Sequence variants of a minibinder against a DUF4304 domain-containing protein

The target is a DUF4304 domain-containing protein from Burkholderiales.

Target sequence: MAIQIGDDVHEIFKKIAPTLRSLGFRGTGQNFRKSDNDFAFVINLQVSRSGENFFVNLGAQPTFIPAEGNAELGKLKEYECILRKRVGKDWSFHMSEEAIASLIAEISSAQASFFGDVQTMRQALAVEPPEELLRRFSSGTTQARATLHLARGAVKLGYLNVAKQLVEYGLLIAGDAATLLRADLEAVRNAS

Starting binder sequence: PDTKKVNELRKELTFAGASNAPQEEIDSLKEELIKLYEKGEIPNKSLLEEIFGEAEKLIKENQ

Predicted complex (target, then binder):
């Protein structure tokens, strides 16, 4: 018998996992993944830094946009995704069965809404103006950084006019102190 | 320098800001980034300030 500290699965994660699997995700422990040709999706159960509660995080990574951190899609971590969303705020490890059922319903609803919307990104990049793209596809980051991600995607898909509009807007709204972000935006502009 | 860890912490801090994480989480992440700056893994203070500024912008937007 081994006593595991810090890595042992809290019993509540084992109660959540069957629902995640029924939604098509695969995984054990804290990270659950599914993917298709266009997107990788991650549901992450994160123990808080204090250890007293946990978070439920959703990550979505279009395969046609570079992931942050040079991640391989099969090993993708939620924090490496360009789009991220938290379900609720924090959750107790000591929830009642009724509270667990409510959490599971919230996860099911949030992942369907968030990942469903992300799945429309390829079509949206073709037809929607930059301000609408940023309203829809900036979850988890600033609008300025979202312009970088979306412009990279637009270039990859051949929507060069959309990419230019996104970069110009990003340069307009990025602060002067954001020198690295501005340099990345300039690089996309120069390549498009 | 460990640029992978710096980028990981930057993204965690940004997300903590975007998700209205408890202040303890935000403070802990900032403390880790300061330690990396002090070790030289973040090469200058302006980069550290840029990382913090991005997160603060998201915190303001979510209040």
């Amino acid at each position: 018998m081994a006593i595991q500290i810090g890595d042992d699965v809290h019993e509540i994660f084992k109660k959540i996992a069957p629902t995640l699997r029924s939604l098509g995700f695969r995984g054990t422990g804290q990270n659950f993944r599914k993917s298709d040709n266009d997107f990788a999706f991650v549901i992450n159960l994160q123990v808080s830094r204090s250890g007293e509660n946990f978070f439920v995080n959703l990550g979505a990574q279009p395969t046609f946009i570079p992931a942050e951190g040079n991640a391989e899609l099969g090993k993708l971590k939620e924090y490496e995704c360009i789009l991220r969303k938290r379900v609720g705020k924090d959750w107790s490890f000591h929830m009642s069965e009724e509270a667990i059922a409510s959490l599971i319903a919230e996860i099911s609803s949030a992942q369907a809404s968030f990942f469903g919307d992300v799945q429309t990104m390829r079509q949206a990049l073709a037809v929607e103006p930059p301000e609408e793209l940023l309203r829809r596809f900036s979850s988890g980051t600033t609008q300025a950084r979202a312009t970088l991600h979306l412009a990279r995607g637009a270039v990859k898909l051949g929507y060069l006019n959309v990419a230019k509009q996104l970069v110009e807007y990003g340069l307009l709204i990025a602060g002067d102190a954001a020198t690295l972000l501005r340099a990345d935006l300039e690089a996309v502009r120069n390549a498009s | 320098p460990d640029t992978k860890k710096v980028n990981e912490l930057r993204k965690e801090l940004t997300f903590a800001g975007a998700s209205n994480a408890p202040q303890e989480e935000i403070d802990s992440l900032k403390e880790e980034l300061i330690k990396l700056y002090e070790k030289g893994e973040i090469p200058n203070k302006s980069l550290l300030e840029e990382i913090f500024g991005e997160a603060e912008k998201l915190i303001k937007e979510n209040q």

All structures and effects on binding described here are computed estimates, presumably reasonable but not measured.

Step 1 puts glutamine in place of Glu25 and asparagine in place of Leu58 in the starting binder, which serves as the template. Binding under these edits is predicted to be severely impaired. In the template, Glu25 in helix 2 rests against target Phe55, and Leu58 in helix 3 against target Thr141 and Thr142. The variant cannot be placed reliably on the target, and the effects of losing the charge and the nonpolar side chain cannot be separated. Neither edit is kept.

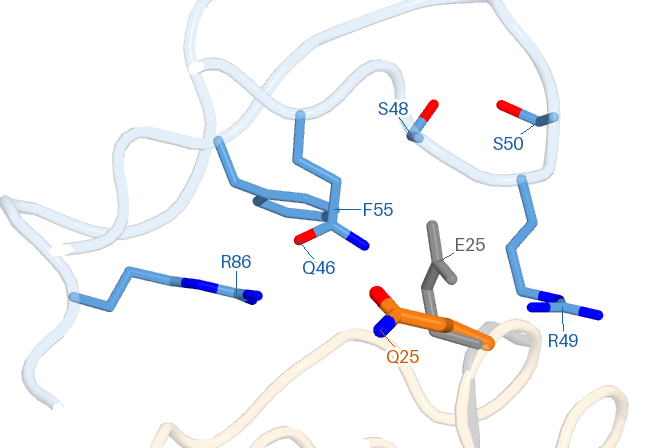
Glutamine (orange) in place of Glu25 (gray), overlaid on the template's pose, with target Gln46, Arg49, Phe55 and Arg86 in blue. These views use one predicted model apiece and draw its polar contacts as dashes; the text counts only contacts that most of the models share.

In step 2, valine in place of Phe15 sharply decreases the binder's predicted affinity. Phe15 reaches from helix 1 across target strand residues Asn57, Arg84, Lys85 and Arg86. Valine yields no dependable complex, probably because it is too short to cover the surface that the flat ring does. Phe15 stays.

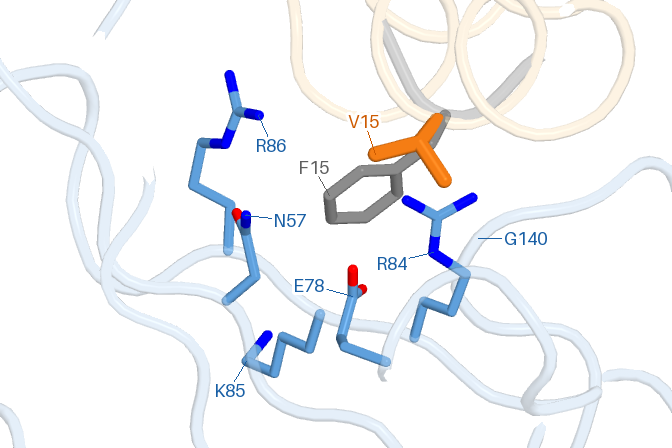
Valine in place of Phe15, overlaid on the template's pose, with target Asn57, Arg84, Lys85 and Arg86.

The step 3 variant, with lysine in place of Glu12, shows better predicted binding. The helix 1 glutamate only grazes target Arg84, whereas lysine lies against target Tyr79, whose ring may suit a long, positively charged side chain. Elsewhere, binder Glu25 gains a hydrogen bond to target Gln46, and binder Lys57 meets target Thr142. Binder Lys11 exchanges its salt bridge with target Glu68 for a hydrogen bond to that residue's backbone, and releases the backbone of target Tyr79 and Glu80. This variant becomes the template.

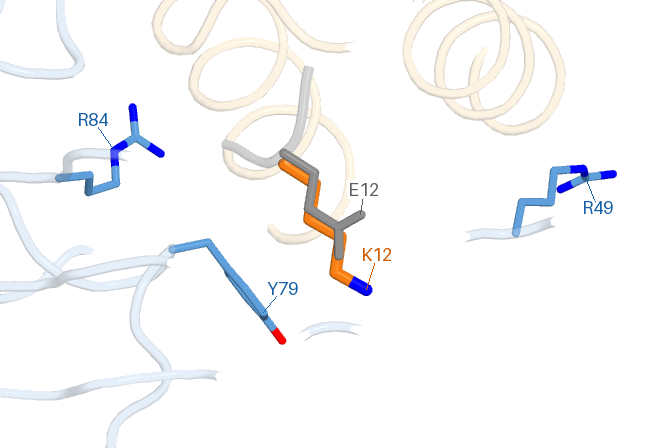
Lysine in place of Glu12, with target Arg49, Tyr79 and Arg84.

For step 4, tyrosine in place of Glu25, the computed result is much weaker binding. The template's glutamate bonds to target Gln46 and forms a salt bridge with target Arg86. A bulky, neutral ring cannot reproduce that charge pairing, which may be why no convincing complex emerges. The edit is dropped.

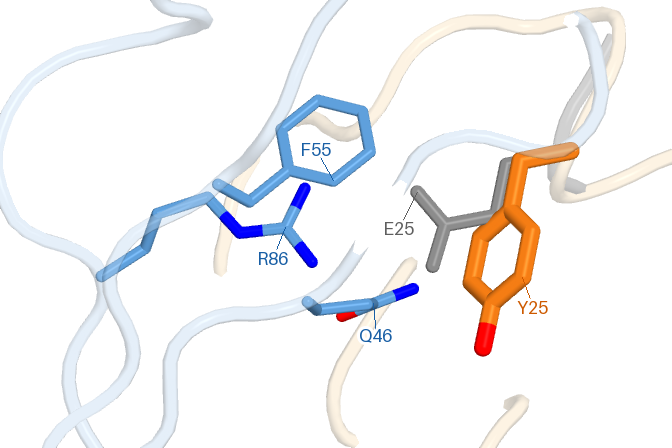
Tyrosine in place of Glu25, overlaid on the template's pose, with target Gln46, Phe55 and Arg86.

With leucine in place of Thr14 in step 5, predicted binding goes down steeply. Thr14, in helix 1, forms a hydrogen bond with target Arg84. The variant's placement is uncertain, but leucine lacks the hydroxyl and adds bulk, and either difference could account for the loss. The template is unchanged.

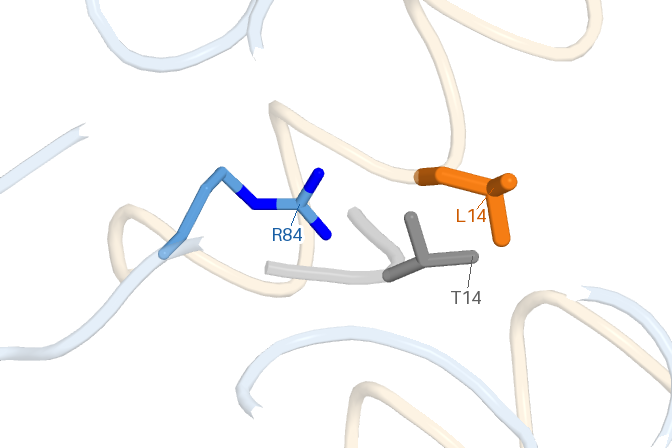
Leucine in place of Thr14, with target Arg84.

Step 6 puts arginine in place of Leu58, and the modelled interaction loses much of its strength against the template. Leucine's contact with target Thr141 and Thr142 gives way to a poorly defined complex. This target loop seems to accommodate a long, charged side chain badly, and the edit is not kept.

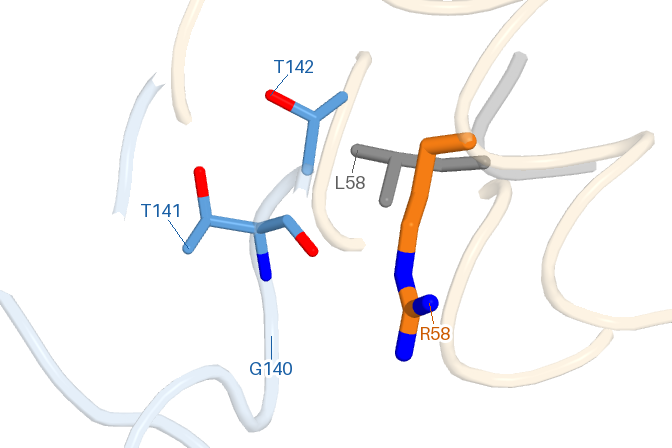
Arginine in place of Leu58, with target Gly140, Thr141 and Thr142.

In step 7, binding under isoleucine in place of Glu8 and valine in place of Lys11 is predicted to improve. Both lie in helix 1. Ile8 keeps the contact with target Tyr79 and extends it to Glu80. Val11 gives up lysine's hydrogen bond to the backbone of target Glu68, but sits against both Glu68 and Tyr79, and its own backbone still bonds to target Arg84. Binder Glu54 also gains contact with target Thr142. Nonpolar packing around the tyrosine plausibly helps, although neither edit is tested alone. Both enter the template.

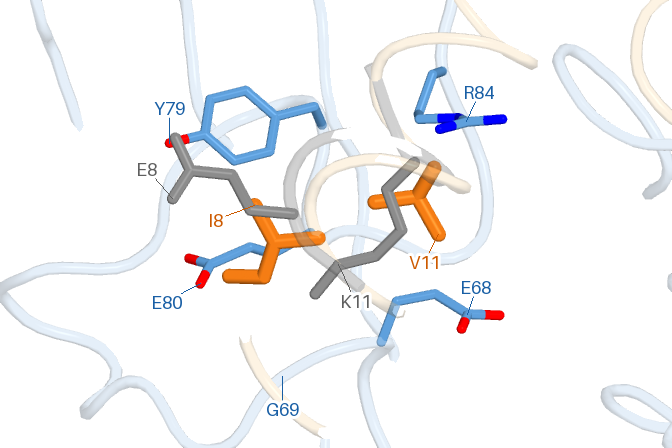
Isoleucine in place of Glu8 and valine in place of Lys11, with target Glu68, Tyr79, Glu80 and Arg84.

In step 8, threonine in place of Lys12 together with tyrosine in place of Leu58 greatly decreases predicted affinity. The template's Lys12 touches target Tyr79 and its Leu58 touches target Thr141 and Thr142, while the variant finds no settled position. Threonine may fall short of the target's ring, or the new tyrosine may crowd the loop. Both edits are discarded.

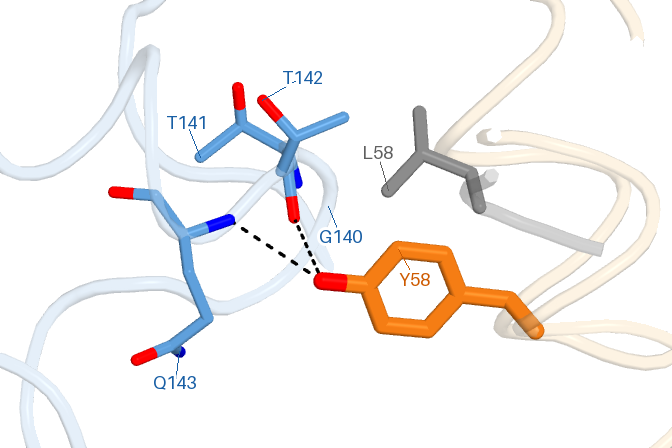
Tyrosine in place of Leu58, with target Gly140, Thr141, Thr142 and Gln143.

The step 9 variant, with histidine in place of Ile8 and phenylalanine in place of Glu25, shows far poorer predicted binding. Its contacts cannot be assigned with confidence. Histidine may disturb the packing on target Tyr79 and Glu80, and phenylalanine cannot make glutamate's polar bonds to target Gln46 and Arg86. The latter reading agrees with step 4, but the pair leaves the cause open. The template stands.

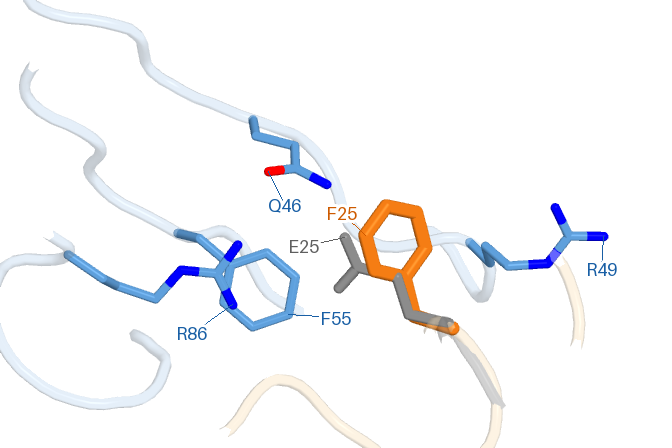
Phenylalanine in place of Glu25, overlaid on the template's pose, with target Gln46, Arg49, Phe55 and Arg86.

For step 10, leucine in place of Asp2 and alanine in place of Leu58, the computed result is much tighter binding. Asp2, in the binder's N-terminal loop, has no lasting partner, whereas leucine makes a hydrophobic contact with target Leu180. Ala58 withdraws from target Thr141 and only brushes Thr142. Binder Thr14, Phe15 and Glu25 gain contacts with target Thr141, Gly140 and Phe55, respectively. Binder Thr14 loses its hydrogen bond to target Arg84, and binder Val11 and Glu54 leave target Tyr79 and Thr142, respectively. Leucine may add an anchor, and alanine may let the target loop settle against helix 1, but their shares are unknown. Both are carried forward.

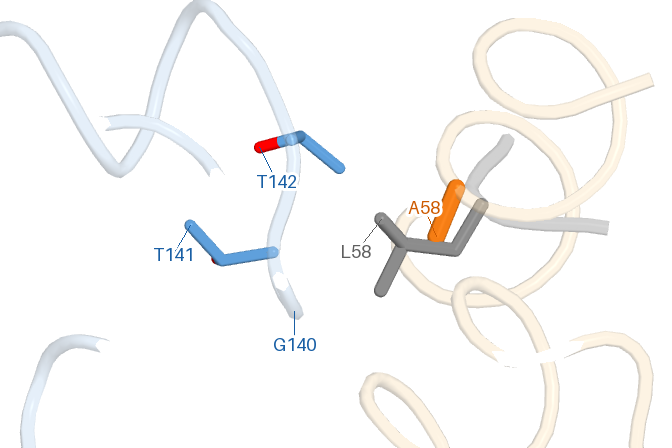
Alanine in place of Leu58, with target Gly140, Thr141 and Thr142.

With lysine in place of Arg10 in step 11, predicted binding goes down sharply. Arg10, in helix 1, forms a salt bridge with target Glu68, despite the nearby positive charge of target Arg145. Lysine retains the charge yet gives no reliable complex, suggesting that arginine's reach or its broad hydrogen-bonding head matters. Arg10 is retained.

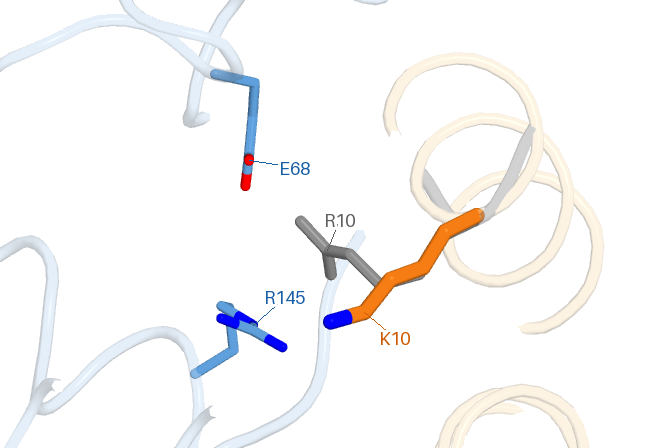
Lysine in place of Arg10, overlaid on the template's pose, with target Glu68 and Arg145.

Step 12 puts phenylalanine in place of Lys30 and glutamine in place of Lys57, and the modelled interaction keeps about the strength of the template. Position 30 in helix 2 engages the target in neither form. Lys57, which in this template bonds to the backbone of target Ile173 and Ala174, gives way to a glutamine resting on target Thr142. Binder Glu25 leaves target Phe55, and binder Glu32 loses its salt bridge with target Arg49. These contacts appear replaceable, but the edits bring no clear gain and are not kept.

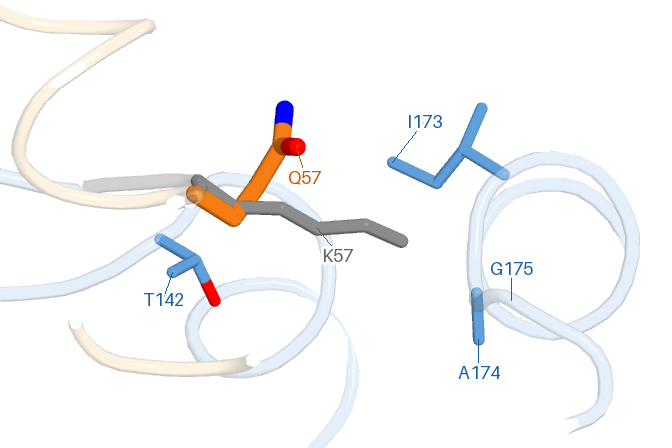
Glutamine in place of Lys57, with target Thr142, Ile173, Ala174 and Gly175.

In step 13, binding under aspartate in place of Ala21 is predicted to be impaired. Ala21, in the loop after helix 1, lightly touches target Arg86, whereas aspartate makes no consistent contact. Nearby, binder Glu25 loses its bonds to target Gln46 and Arg86, perhaps because the added negative charge displaces it. Binder Thr14 also leaves target Thr141, and a new hydrogen bond from binder Asn62 to the backbone of target Gly140 apparently does not compensate. Ala21 stays.

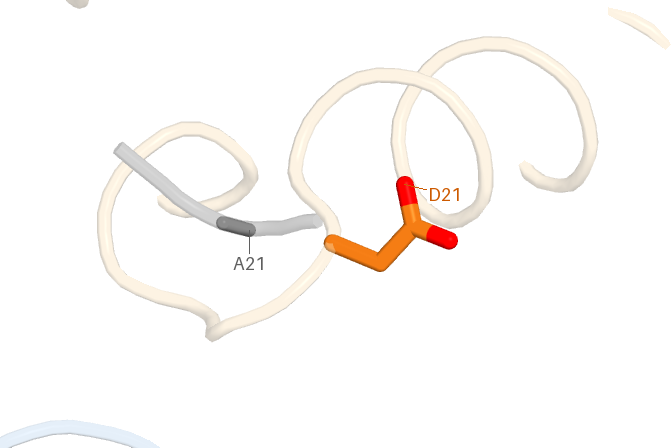
Aspartate in place of Ala21, with the template overlaid on the variant's pose.

In step 14, glutamate in place of Ile8 with alanine in place of Lys45 does not appreciably alter predicted affinity. Either residue at position 8 lies against target Tyr79, and position 45 in helix 3 has no regular partner before or after. Binder Val11 regains target Tyr79, while binder Glu25 loses target Phe55. Tolerance of the original glutamate hints that valine matters more in step 7, although the surrounding sequence now differs. The template is unchanged.

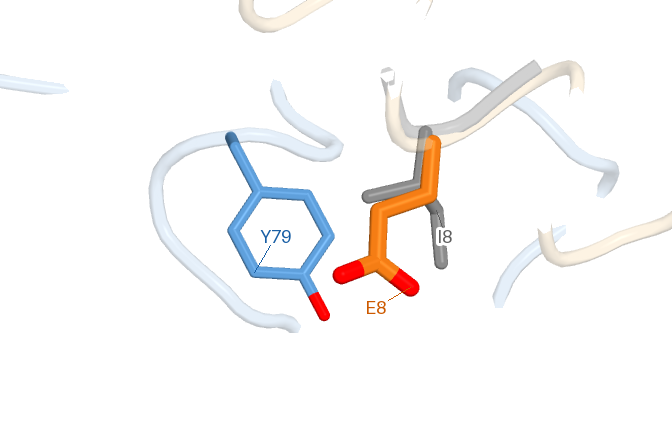
Glutamate in place of Ile8, with target Tyr79.

The step 15 variant, with arginine in place of Phe15 and lysine in place of Ala18, shows much poorer predicted binding. Both template residues touch target Gly140, and Phe15 also covers target Asn57, Arg84, Lys85 and Arg86. The variant has no well-defined bound position, plausibly because it removes the ring and brings positive charges to an already basic surface. Neither edit is kept.

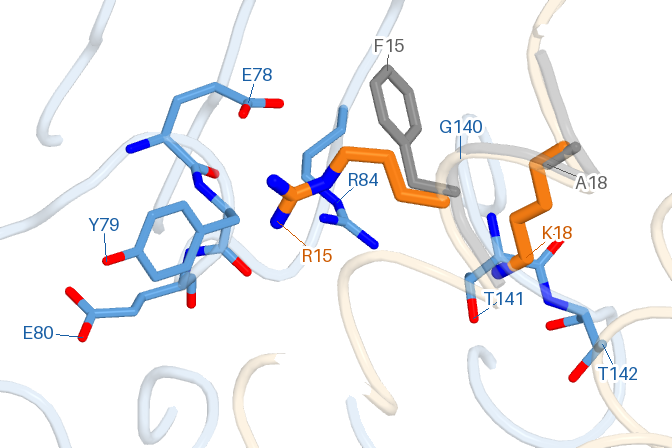
Arginine in place of Phe15 and lysine in place of Ala18, overlaid on the template's pose, with target Glu78 to Glu80, Arg84 and Gly140 to Thr142.

For step 16, methionine in place of Pro1 and glycine in place of Asn20, the computed result is essentially unaltered binding. Neither original loop residue holds the target. Methionine merely skims target Leu180, glycine adds no contact, and binder Glu25 slips off target Phe55. Both edited positions seem peripheral, and the template stands.

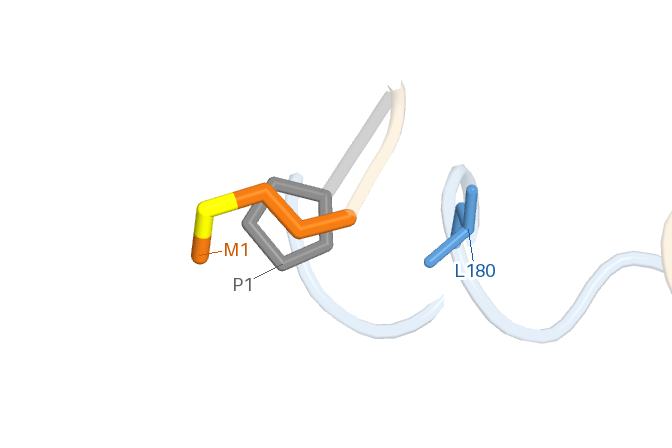
Methionine in place of Pro1, with target Leu180.

With lysine in place of Glu32 and leucine in place of Lys57 in step 17, predicted binding stays about level. The charge reversal in helix 2 removes the salt bridge with target Arg49, and Leu57 trades hydrogen bonds to the backbone of target Ile173 and Ala174 for contact with Thr142. Binder Glu25 again leaves target Phe55. A new hydrogen bond from binder Asn7 to the backbone of target Glu68 may offset these losses. The edits are not adopted.

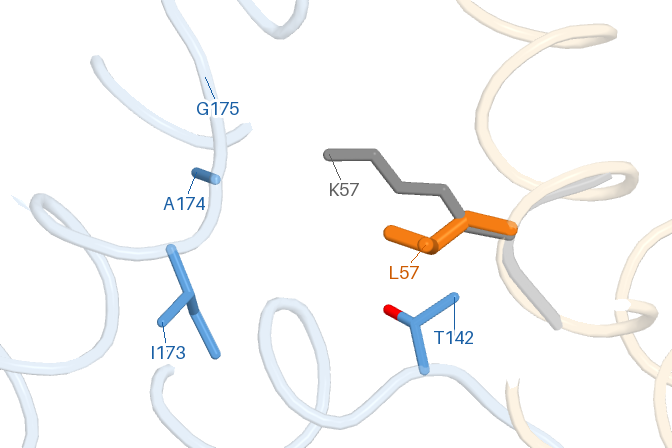
Leucine in place of Lys57, with target Thr142, Ile173, Ala174 and Gly175.

The best design overall is the step 10 variant, which differs from the start by Leu2, Ile8, Val11, Lys12 and Ala58. Its interface is modelled with confidence, and it is predicted to bind far better than the starting binder.

Final binder sequence: PLTKKVNILRVKLTFAGASNAPQEEIDSLKEELIKLYEKGEIPNKSLLEEIFGEAEKAIKENQ

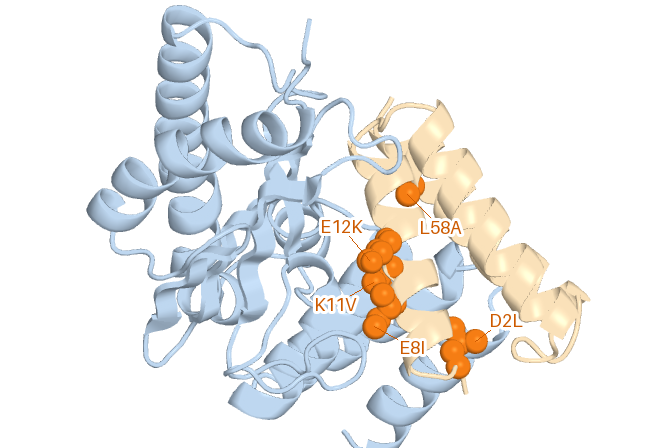
The final complex, with the target in pale blue, the binder in pale orange and the side chains that differ from the start as orange spheres.

The predictions favor a binder whose helix 1 presents arginine at position 10 to target Glu68, threonine at 14 near target Thr141, and an aromatic ring at 15 across target Asn57 and Arg84 to Arg86. Helix 2 adds glutamate at 25 for target Gln46 and Arg86. Every replacement tried at these binder positions is strongly disfavored. Lysine at 12, against target Tyr79, improves predicted binding on its own. The other gains come in pairs: branched nonpolar residues at 8 and 11 beside target Tyr79 and Glu68, and leucine at 2 on target Leu180 together with a small alanine at 58.

The predictions argue against arginine at binder position 58, an acidic residue at 21 and an aromatic ring at 25. Paired edits also cast doubt on asparagine or tyrosine at 58 and on positive charges at 15 and 18. Binder positions 1, 20, 30, 32, 45 and 57 tolerate the replacements tried, and position 8 accepts glutamate, so a contact in the model, even a salt bridge, does not always mean that predicted binding depends on it.